# Substitutions in a minibinder against translation initiation factor IF-3

Target, bacterial IF-3: MNHRTISKKFTRINEQIRFSPIRLLDEDGTMLGEMGNSEALALAKEKGLDLVEVSPNARPPICKILDYGQFKYQKAKEEQKQRKRQKKVDVKGIRISMRISGNDLDMKIKQAQKFLDKGHKVRIELVMRGREKAHGSLGYDLINKFAKSLGDDVKIEQRPKRERLGLGMVVCKKNN

Starting binder, 70 residues: DEEKKEKKKLDKAMLNALIFEYAYAEDEYYPLVEDDDGGDPDNSEKIRELKDKLKELNEEMEEIIERLEQ

Predicted starting complex, target first:
């Protein structure tokens, strides 16, 4: 999958900041007060740094003097760290068919419970084929019954919804 | 004086953390909005959560800024 580096759609820096006045933070976080955008840019350039709009929805907008390259690097580094933490809490897939036997159903329930006990979320996929797609209410009944069988300490994060192969649903442990 | 100086230092550190947290939420929010066709209720829910988070973060930053302007 090609992954573009996404620059902020409305992150304005330097000459892109046209609103005046702005509230300016120095590079160490000292509030320098309100001033015109041109004055703020001159201060940033005098320090060899950038003027960056850090809170565009404030009025006046809040800007900070900082090294934008370093800011982007630190942001990307922290995003990578957060993605690693998210991988520890994974979403595990459990597939069931409309014709699943009672013994196979019990096995799938135990497997889903094991994933939930480890702190993972479970994506339940009910696969519907051919004429089974015409009996959607039966599919909803089955997937909901499966979810209820996982225990009282389980909540629905995503209600059952139609997907390409049938129905999909996400459950997890209750947060406390 | 010493107490006021220490509170400003804590506010500056908190503001810096909020600036980064706002930037992270934006990076997650805007690609979802750009790719959203309106047909995925999970995507719509995530967009709403991020929009609310951005609003909340902005309000926190403004509160700290007001304290620093004193």
């Amino acid at each position: 999958m090609n992954h573009r580096t996404i620059s902020k759609k409305f992150t304005r820096i330097n000459e892109q900041i046209r609103f005046s006045p702005i509230r300016l933070l120095d590079e160490d976080g000292t509030m320098l007060g309100e001033m015109g955008n041109s004055e703020a840019l001159a201060l940033a350039k005098e320090k060899g740094l950038d003027l960056v709009e850090v809170s565009p929805n404030a009025r006046p907008p809040i800007c900070k003097i900082l090294d934008y390259g370093q800011f982007k690097y630190q942001k990307a580094k922290e995003e990578q760290k957060q993605r690693k933490r998210q991988k520890k809490v994974d979403v595990k897939g459990i597939r069931i068919s409309m014709r699943i036997s009672g013994n196979d159903l019990d096995m799938k329930i135990k497997q889903a419970q094991k994933f939930l006990d480890k702190g993972h979320k479970v994506r339940i996929e009910l696969v519907m084929r051919g004429r089974e797609k015409a009996h959607g209410s039966l599919g909803y009944d089955l997937i909901n019954k499966f979810a209820k069988s996982l225990g009282d300490d389980v909540k629905i994060e995503q209600r059952p919804k139609r997907e390409r192969l049938g129905l999909g649903m996400v459950v997890c442990k209750k947060n406390n | 004086d010493e107490e006021k100086k220490e509170k400003k230092k804590l506010d500056k550190a908190m503001l810096n953390a909020l600036i980064f947290e706002y930037a992270y939420a934006e990076d997650e929010y805007y690609p979802l909005v750009e790719d959203d066709d309106g047909g995925d209720p999970d995507n719509s829910e995530k967009i709403r959560e991020l929009k609310d988070k951005l609003k909340e973060l902005n309000e926190e930053m403004e509160e700290i800024i007001e304290r620093l302007e004193q």

The binder's two helices face a mixed site. IF-3 offers nonpolar side chains such as Leu25, Val54 and Phe71, a loop running from Pro56 to Arg59, and charged residues including Arg23, Lys75 and Glu78. All structures here are models, and every verdict on binding is predicted from them, not measured.

Each variant is compared with the parent sequence, the best design up to that point. Substitutions always refer to the binder.

## N16Q/Y24R

In the binder's first helix, Asn16 hydrogen-bonds to target Lys64, and Tyr24 rests against target Lys75 and Glu78. The variant ranks worse and cannot be placed reliably. A longer amide may miss Lys64, or arginine may be repelled by Lys75, but the two effects cannot be separated.

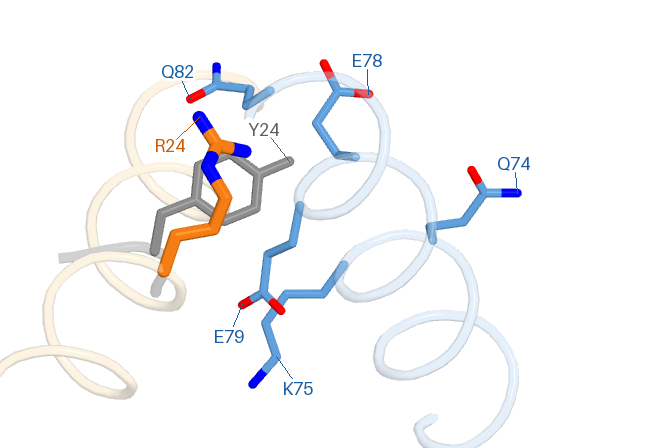
Y24R near target Lys75 and Glu78, with the old side chain gray, the new one orange and target residues blue. Throughout, dashed lines are the polar contacts of just the one model drawn; some don't hold up in repeat predictions, and the text doesn't count them.

## D27S/Y30R/D42E/N58T

Binder Asp27 forms a salt bridge with target Lys75 but lies near the like-charged Glu79. Tyr30 touches target Lys9, Asn58 hydrogen-bonds to target Ser55, and Asp42 has no lasting partner.

Predicted binding is essentially unchanged, so the parent stays. Ser27 hydrogen-bonds to target Glu79, Thr58 meets target Asn57 and Ala58, and Arg30 only grazes the target. Gains and losses may cancel.

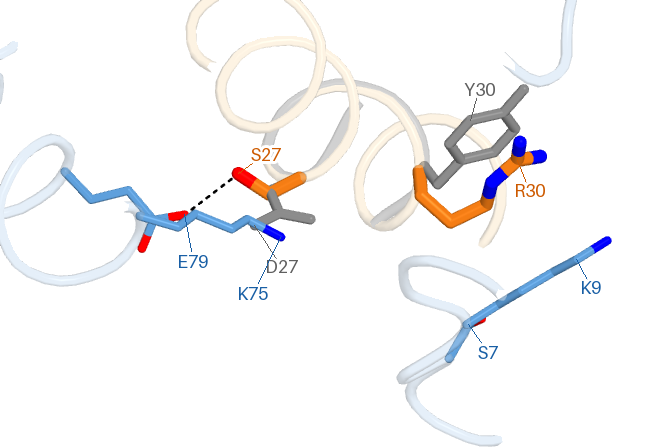
Y30R and D27S near target Lys9, Lys75 and Glu79, with the old binder overlaid on the new pose.

## A23V/D27G

Binder Ala23 sits against target Phe71 and Lys75, one turn from the Asp27 salt bridge. This pair is predicted to impair binding, and no dependable complex emerges. Valine may crowd the alanine's space, while glycine removes the bridge and tends to loosen helices.

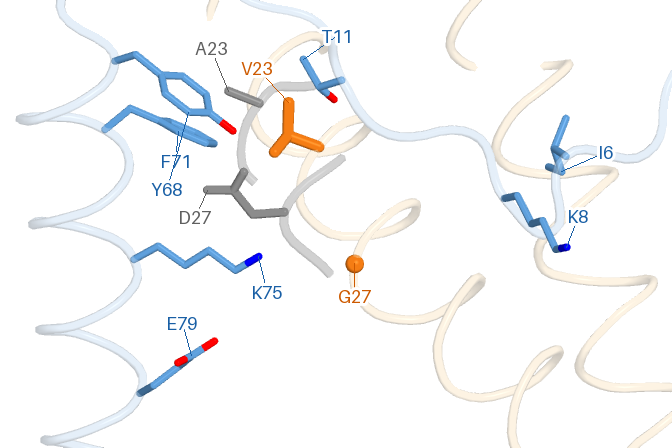
A23V and D27G near target Phe71, Lys75 and Glu79.

## I19L/E26V

Binder Ile19 contacts target Val54 and Phe71, while Glu26 just brushes target Pro56. The variant ranks worse, with its placement uncertain. Leucine keeps the volume but branches differently, which could matter in a close fit, though Val26 may equally be responsible.

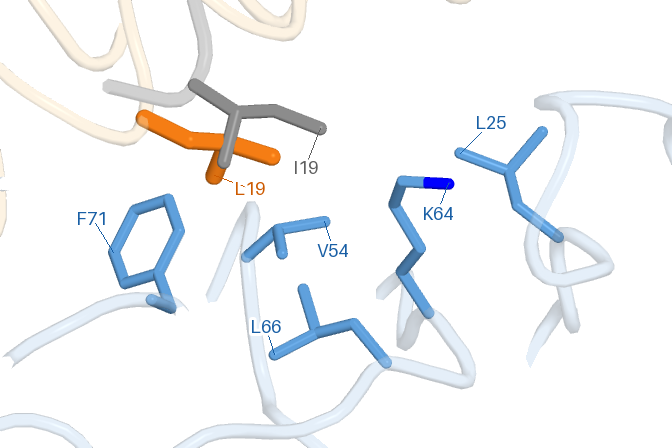
I19L near target Val54 and Phe71.

## A23F/E34D

Here a large ring replaces the methyl group of binder Ala23, beside target Phe71 and Lys75. Glu34 makes no persistent contact. Binding is predicted to suffer, and the model finds no convincing arrangement. Crowding at position 23 is the likelier explanation.

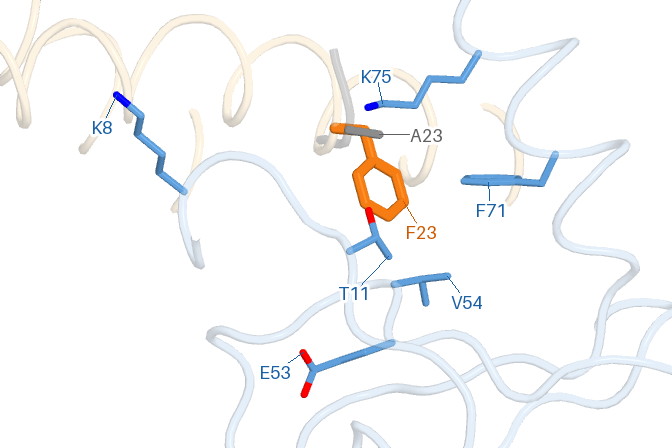
A23F near target Phe71 and Lys75.

## F20I/I65A

Binder Phe20 lies against target Phe71 and Gln74. On the second helix, Ile65 contacts target Arg23, Leu25, Met31 and Ile62.

The substitutions are predicted to improve binding greatly, and this variant becomes the parent. The pose shifts: Ile20 keeps both partners and adds target Glu78, Ala65 makes only light contact, and binder Tyr24 trades target Lys75 for Gln82. Trimming two bulky side chains may let the helices settle more comfortably, although neither change is tested alone.

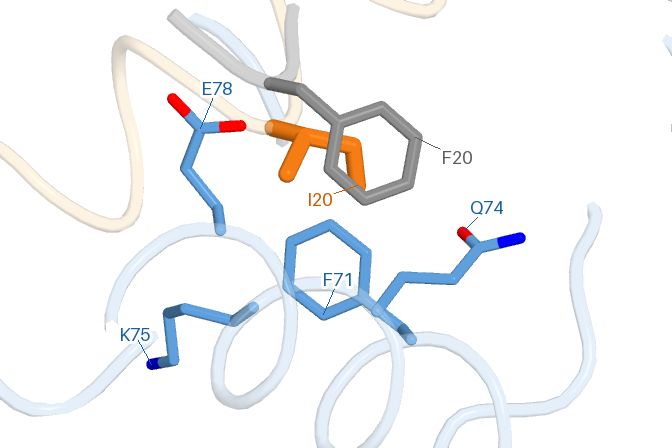
F20I near target Phe71, Gln74 and Glu78.

## Y24V/E66D

Binder Tyr24 now lies across target Glu78, Glu79 and Gln82, and Glu66 scarcely reaches target Arg23. This variant ranks better and is carried forward.

Val24 nestles against target Lys75, Glu78 and Glu79, and Asp66 forms a salt bridge with Arg23, although binder Asn16 loses its hydrogen bond. The shorter acid may hold its charge in a better position, and valine may suit the nonpolar stems of those charged target residues.

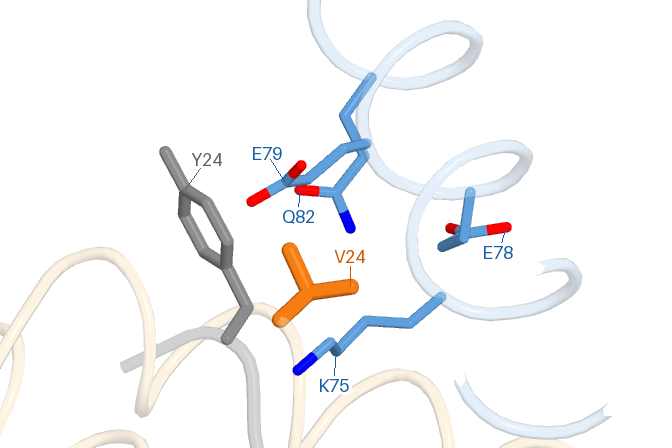
Y24V near target Lys75, Glu78, Glu79 and Gln82.

## E26Q/K51E/N58T/E69A

Binder Glu26 skims target Thr11 and Pro56, and Lys51 has no regular partner. Asn58 touches target Asn57 and hydrogen-bonds to Ser55 and the Ala58 backbone. Glu69 pairs with target Arg23 and contacts Met31.

Together the four are predicted to improve binding, giving a new parent. Gln26 hydrogen-bonds to target Thr11, Thr58 rests on target Asn57 and Ala58, and binder Asn16 regains target Lys64. Ala69 gives up the salt bridge, while Glu51 stays unengaged. The new hydrogen bonds may outweigh the losses, but no single substitution can be credited.

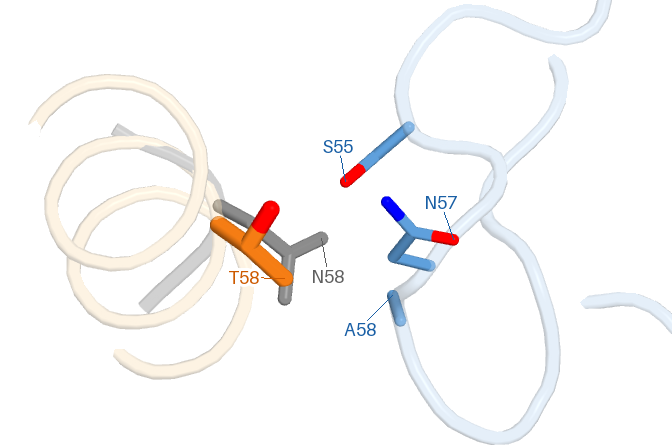
N58T near target Ser55, Asn57 and Ala58.

## E21M/D66E/L68Y/A69M

Binder Asp66 holds target Arg23, Leu68 and Ala69 lightly touch the region around target Met31, and Glu21 lacks a stable contact. The result ranks worse.

Glu66 keeps the salt bridge, Tyr68 leans on target Met31, and Met69 reaches target Arg23, Gly33 and Glu34. However, binder Ala65 loses its backbone hydrogen bond to Arg23. The added bulk may displace this end of the helix, so new contacts need not mean a better fit.

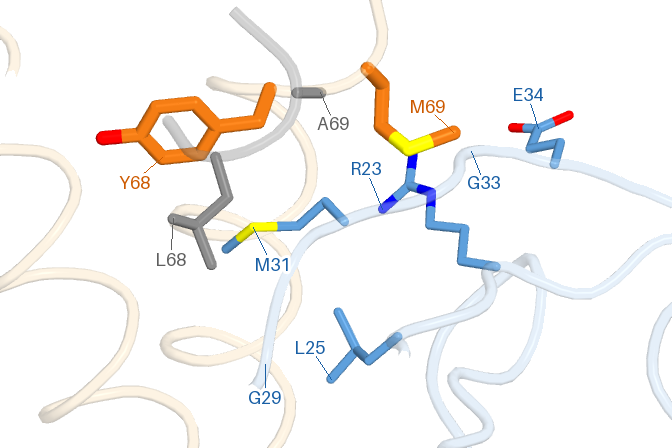
A69M and L68Y near target Arg23, Met31 and Glu34.

## A23Q/V33T/E34Q/D66W

Three of these binder positions touch the target: Ala23 at Phe71 and Lys75, Val33 at Arg4, and Asp66 at Arg23. Glu34 has no steady role. The variant ranks far worse and yields no trustworthy pose. Enlarging position 23 and replacing a salt-bridging acid with tryptophan are both plausible causes.

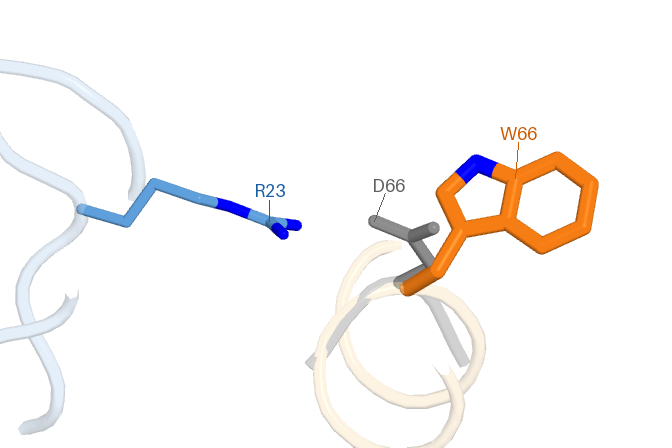
D66W near target Arg23, with the variant overlaid on the earlier pose.

## V24P/E62P

Binder Val24 contacts target Glu78 and Glu79. Glu62 touches target Ala58 and hydrogen-bonds to the Arg59 backbone. The prolines are predicted to impair binding severely, leaving the complex unresolved. Proline cannot donate a backbone hydrogen bond, so one in each helix probably distorts the binding face.

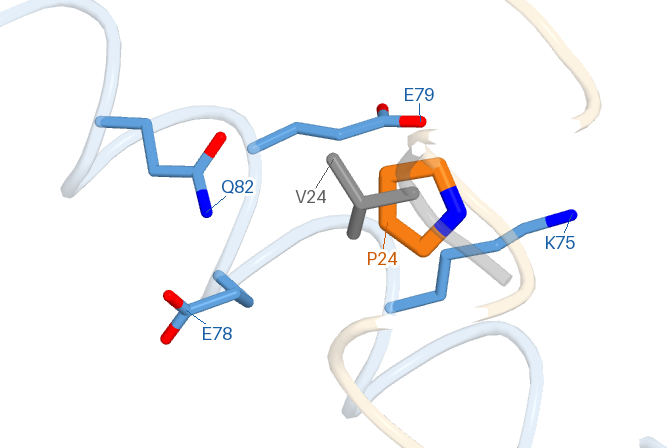
V24P near target Glu78 and Glu79, with the variant overlaid on the earlier pose.

## K12Q/E62K

Binder Lys12 touches target Gly29 and hydrogen-bonds to Thr30, while Glu62 engages the target's Ala58 and Arg59. This combination ranks worse.

Gln12 retains only Gly29, Lys62 makes glancing contact with target Arg23 and Ile62, and binder Asn16 releases target Lys64. Lost hydrogen bonds may explain the decline, along with a positive charge placed near target arginines.

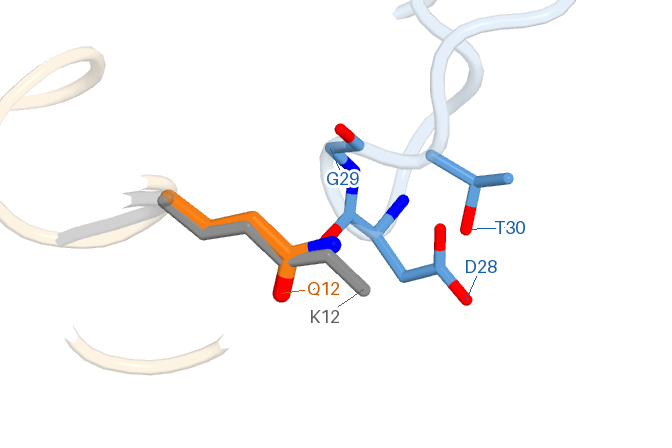
K12Q near target Asp28, Gly29 and Thr30.

## I19H/A23T/D66E/A69Q

Binder Ile19 sits on target Val54, and Ala23 on target Phe71 and Lys75. Asp66 bridges to target Arg23, which Ala69 brushes. Predicted binding falls sharply, with no credible placement. Polar groups at 19 and 23 probably suit the nonpolar patch poorly, though the other two changes may contribute.

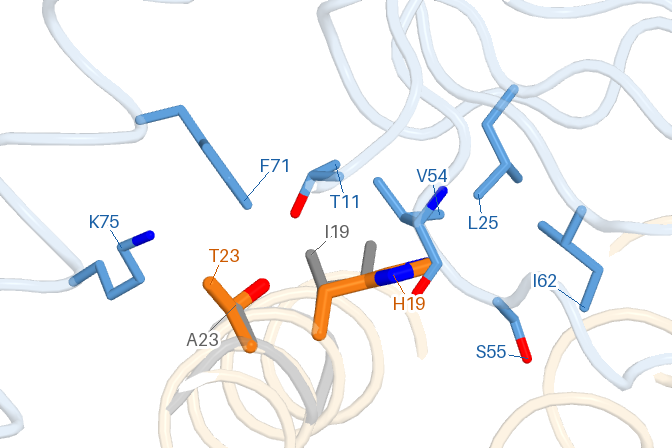
I19H and A23T near target Val54, Phe71 and Lys75, with the variant overlaid on the earlier pose.

## V33T/K46L

Binder Val33 touches target Arg4, whereas Lys46 has no consistent contact. The variant ranks level with the parent, which is retained. Thr33 only grazes target Lys9, and Leu46 stays uninvolved. The Arg4 contact appears dispensable, suggesting that V33T was not the main problem in its earlier combination.

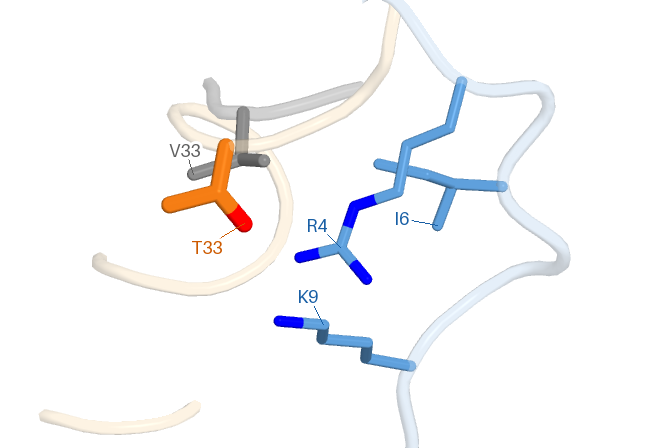
V33T near target Arg4 and Lys9.

## E34M/T58F/M61V/D66Q

Binder Thr58 and Met61 lie along the target's Ser55, Asn57 and Ala58, Asp66 pairs with target Arg23, and Glu34 has no fixed partner. This set ranks much worse.

The binder shifts. Phe58 meets target Ile6 and Pro56, Val61 meets target Val54, and Gln66 touches target Ile62 without a salt bridge. Binder Leu15 leaves target Leu25, and Ile20 leaves target Gln74 and Glu78. The large ring and the lost charge may together pull both helices out of position.

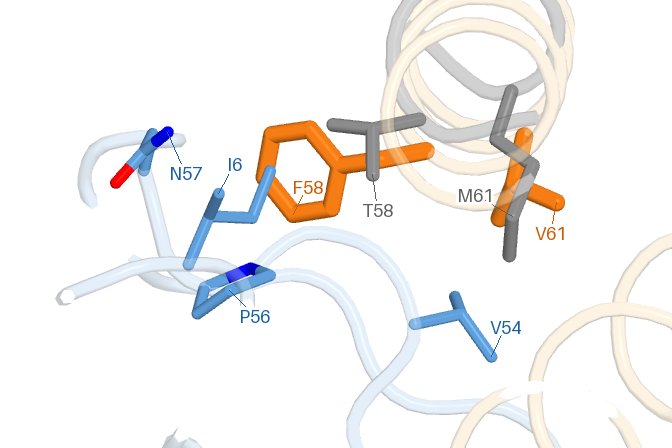
T58F and M61V near target Ile6, Val54 and Pro56, with the old binder overlaid on the new pose.

## D36P/D37E

In the binder's connecting loop, Asp36 forms a salt bridge with target Arg4, while Asp37 has no enduring contact. Predicted binding holds steady, and the parent is kept. Neither new residue engages the target, so this bridge seems to add little, and the loop appears to accept proline.

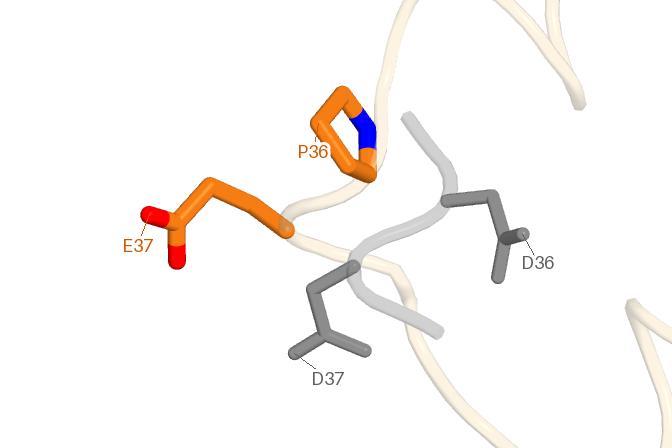
D36P and D37E, with the old binder overlaid on the new pose and no target residue close enough to draw.

## The resulting design

The best design combines F20I/I65A, Y24V/E66D and E26Q/K51E/N58T/E69A. It ranks far better than the start, and its interface is modelled with confidence.

Final sequence: DEEKKEKKKLDKAMLNALIIEYAVAQDEYYPLVEDDDGGDPDNSEKIRELEDKLKELTEEMEEIADRLAQ

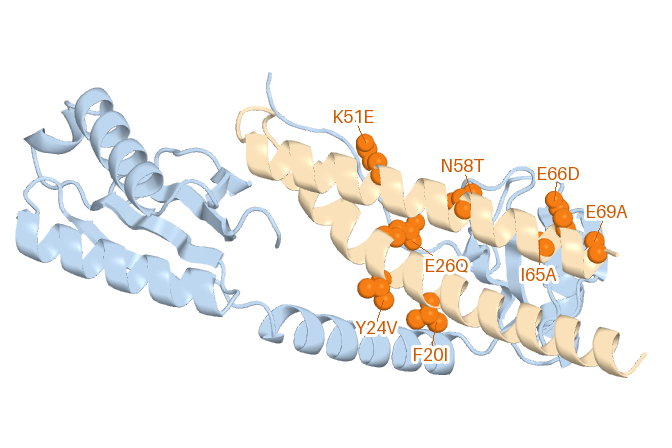
The final complex, with the target pale blue, the binder pale orange and side chains that differ from the start as orange spheres.

## What IF-3 wants from a binder

On the first helix, the predictions favor compact nonpolar side chains: Leu15 on target Leu25, Ile19 on target Val54, Ile20 and Ala23 against target Phe71, and Val24 beside target Glu78 and Glu79. Polar contacts surround them, with binder Lys12, Asn16, Tyr22, Gln26 and Asp27 meeting target Thr30, Lys64, Asn57, Thr11 and Lys75, respectively.

On the second helix, they favor Thr58 and Glu62 along the target loop, alanine at 65 and 69, and an acid at 66, preferably aspartate, facing target Arg23. The binder's contacts with target Arg4 appear optional.

The predictions argue against enlarging Ala23, replacing Ile19, adding bulk at 58, 68 or 69, losing the negative charge at 62 or 66, and putting proline in the helices. Because every variant changes several residues, these preferences are inferences from combinations.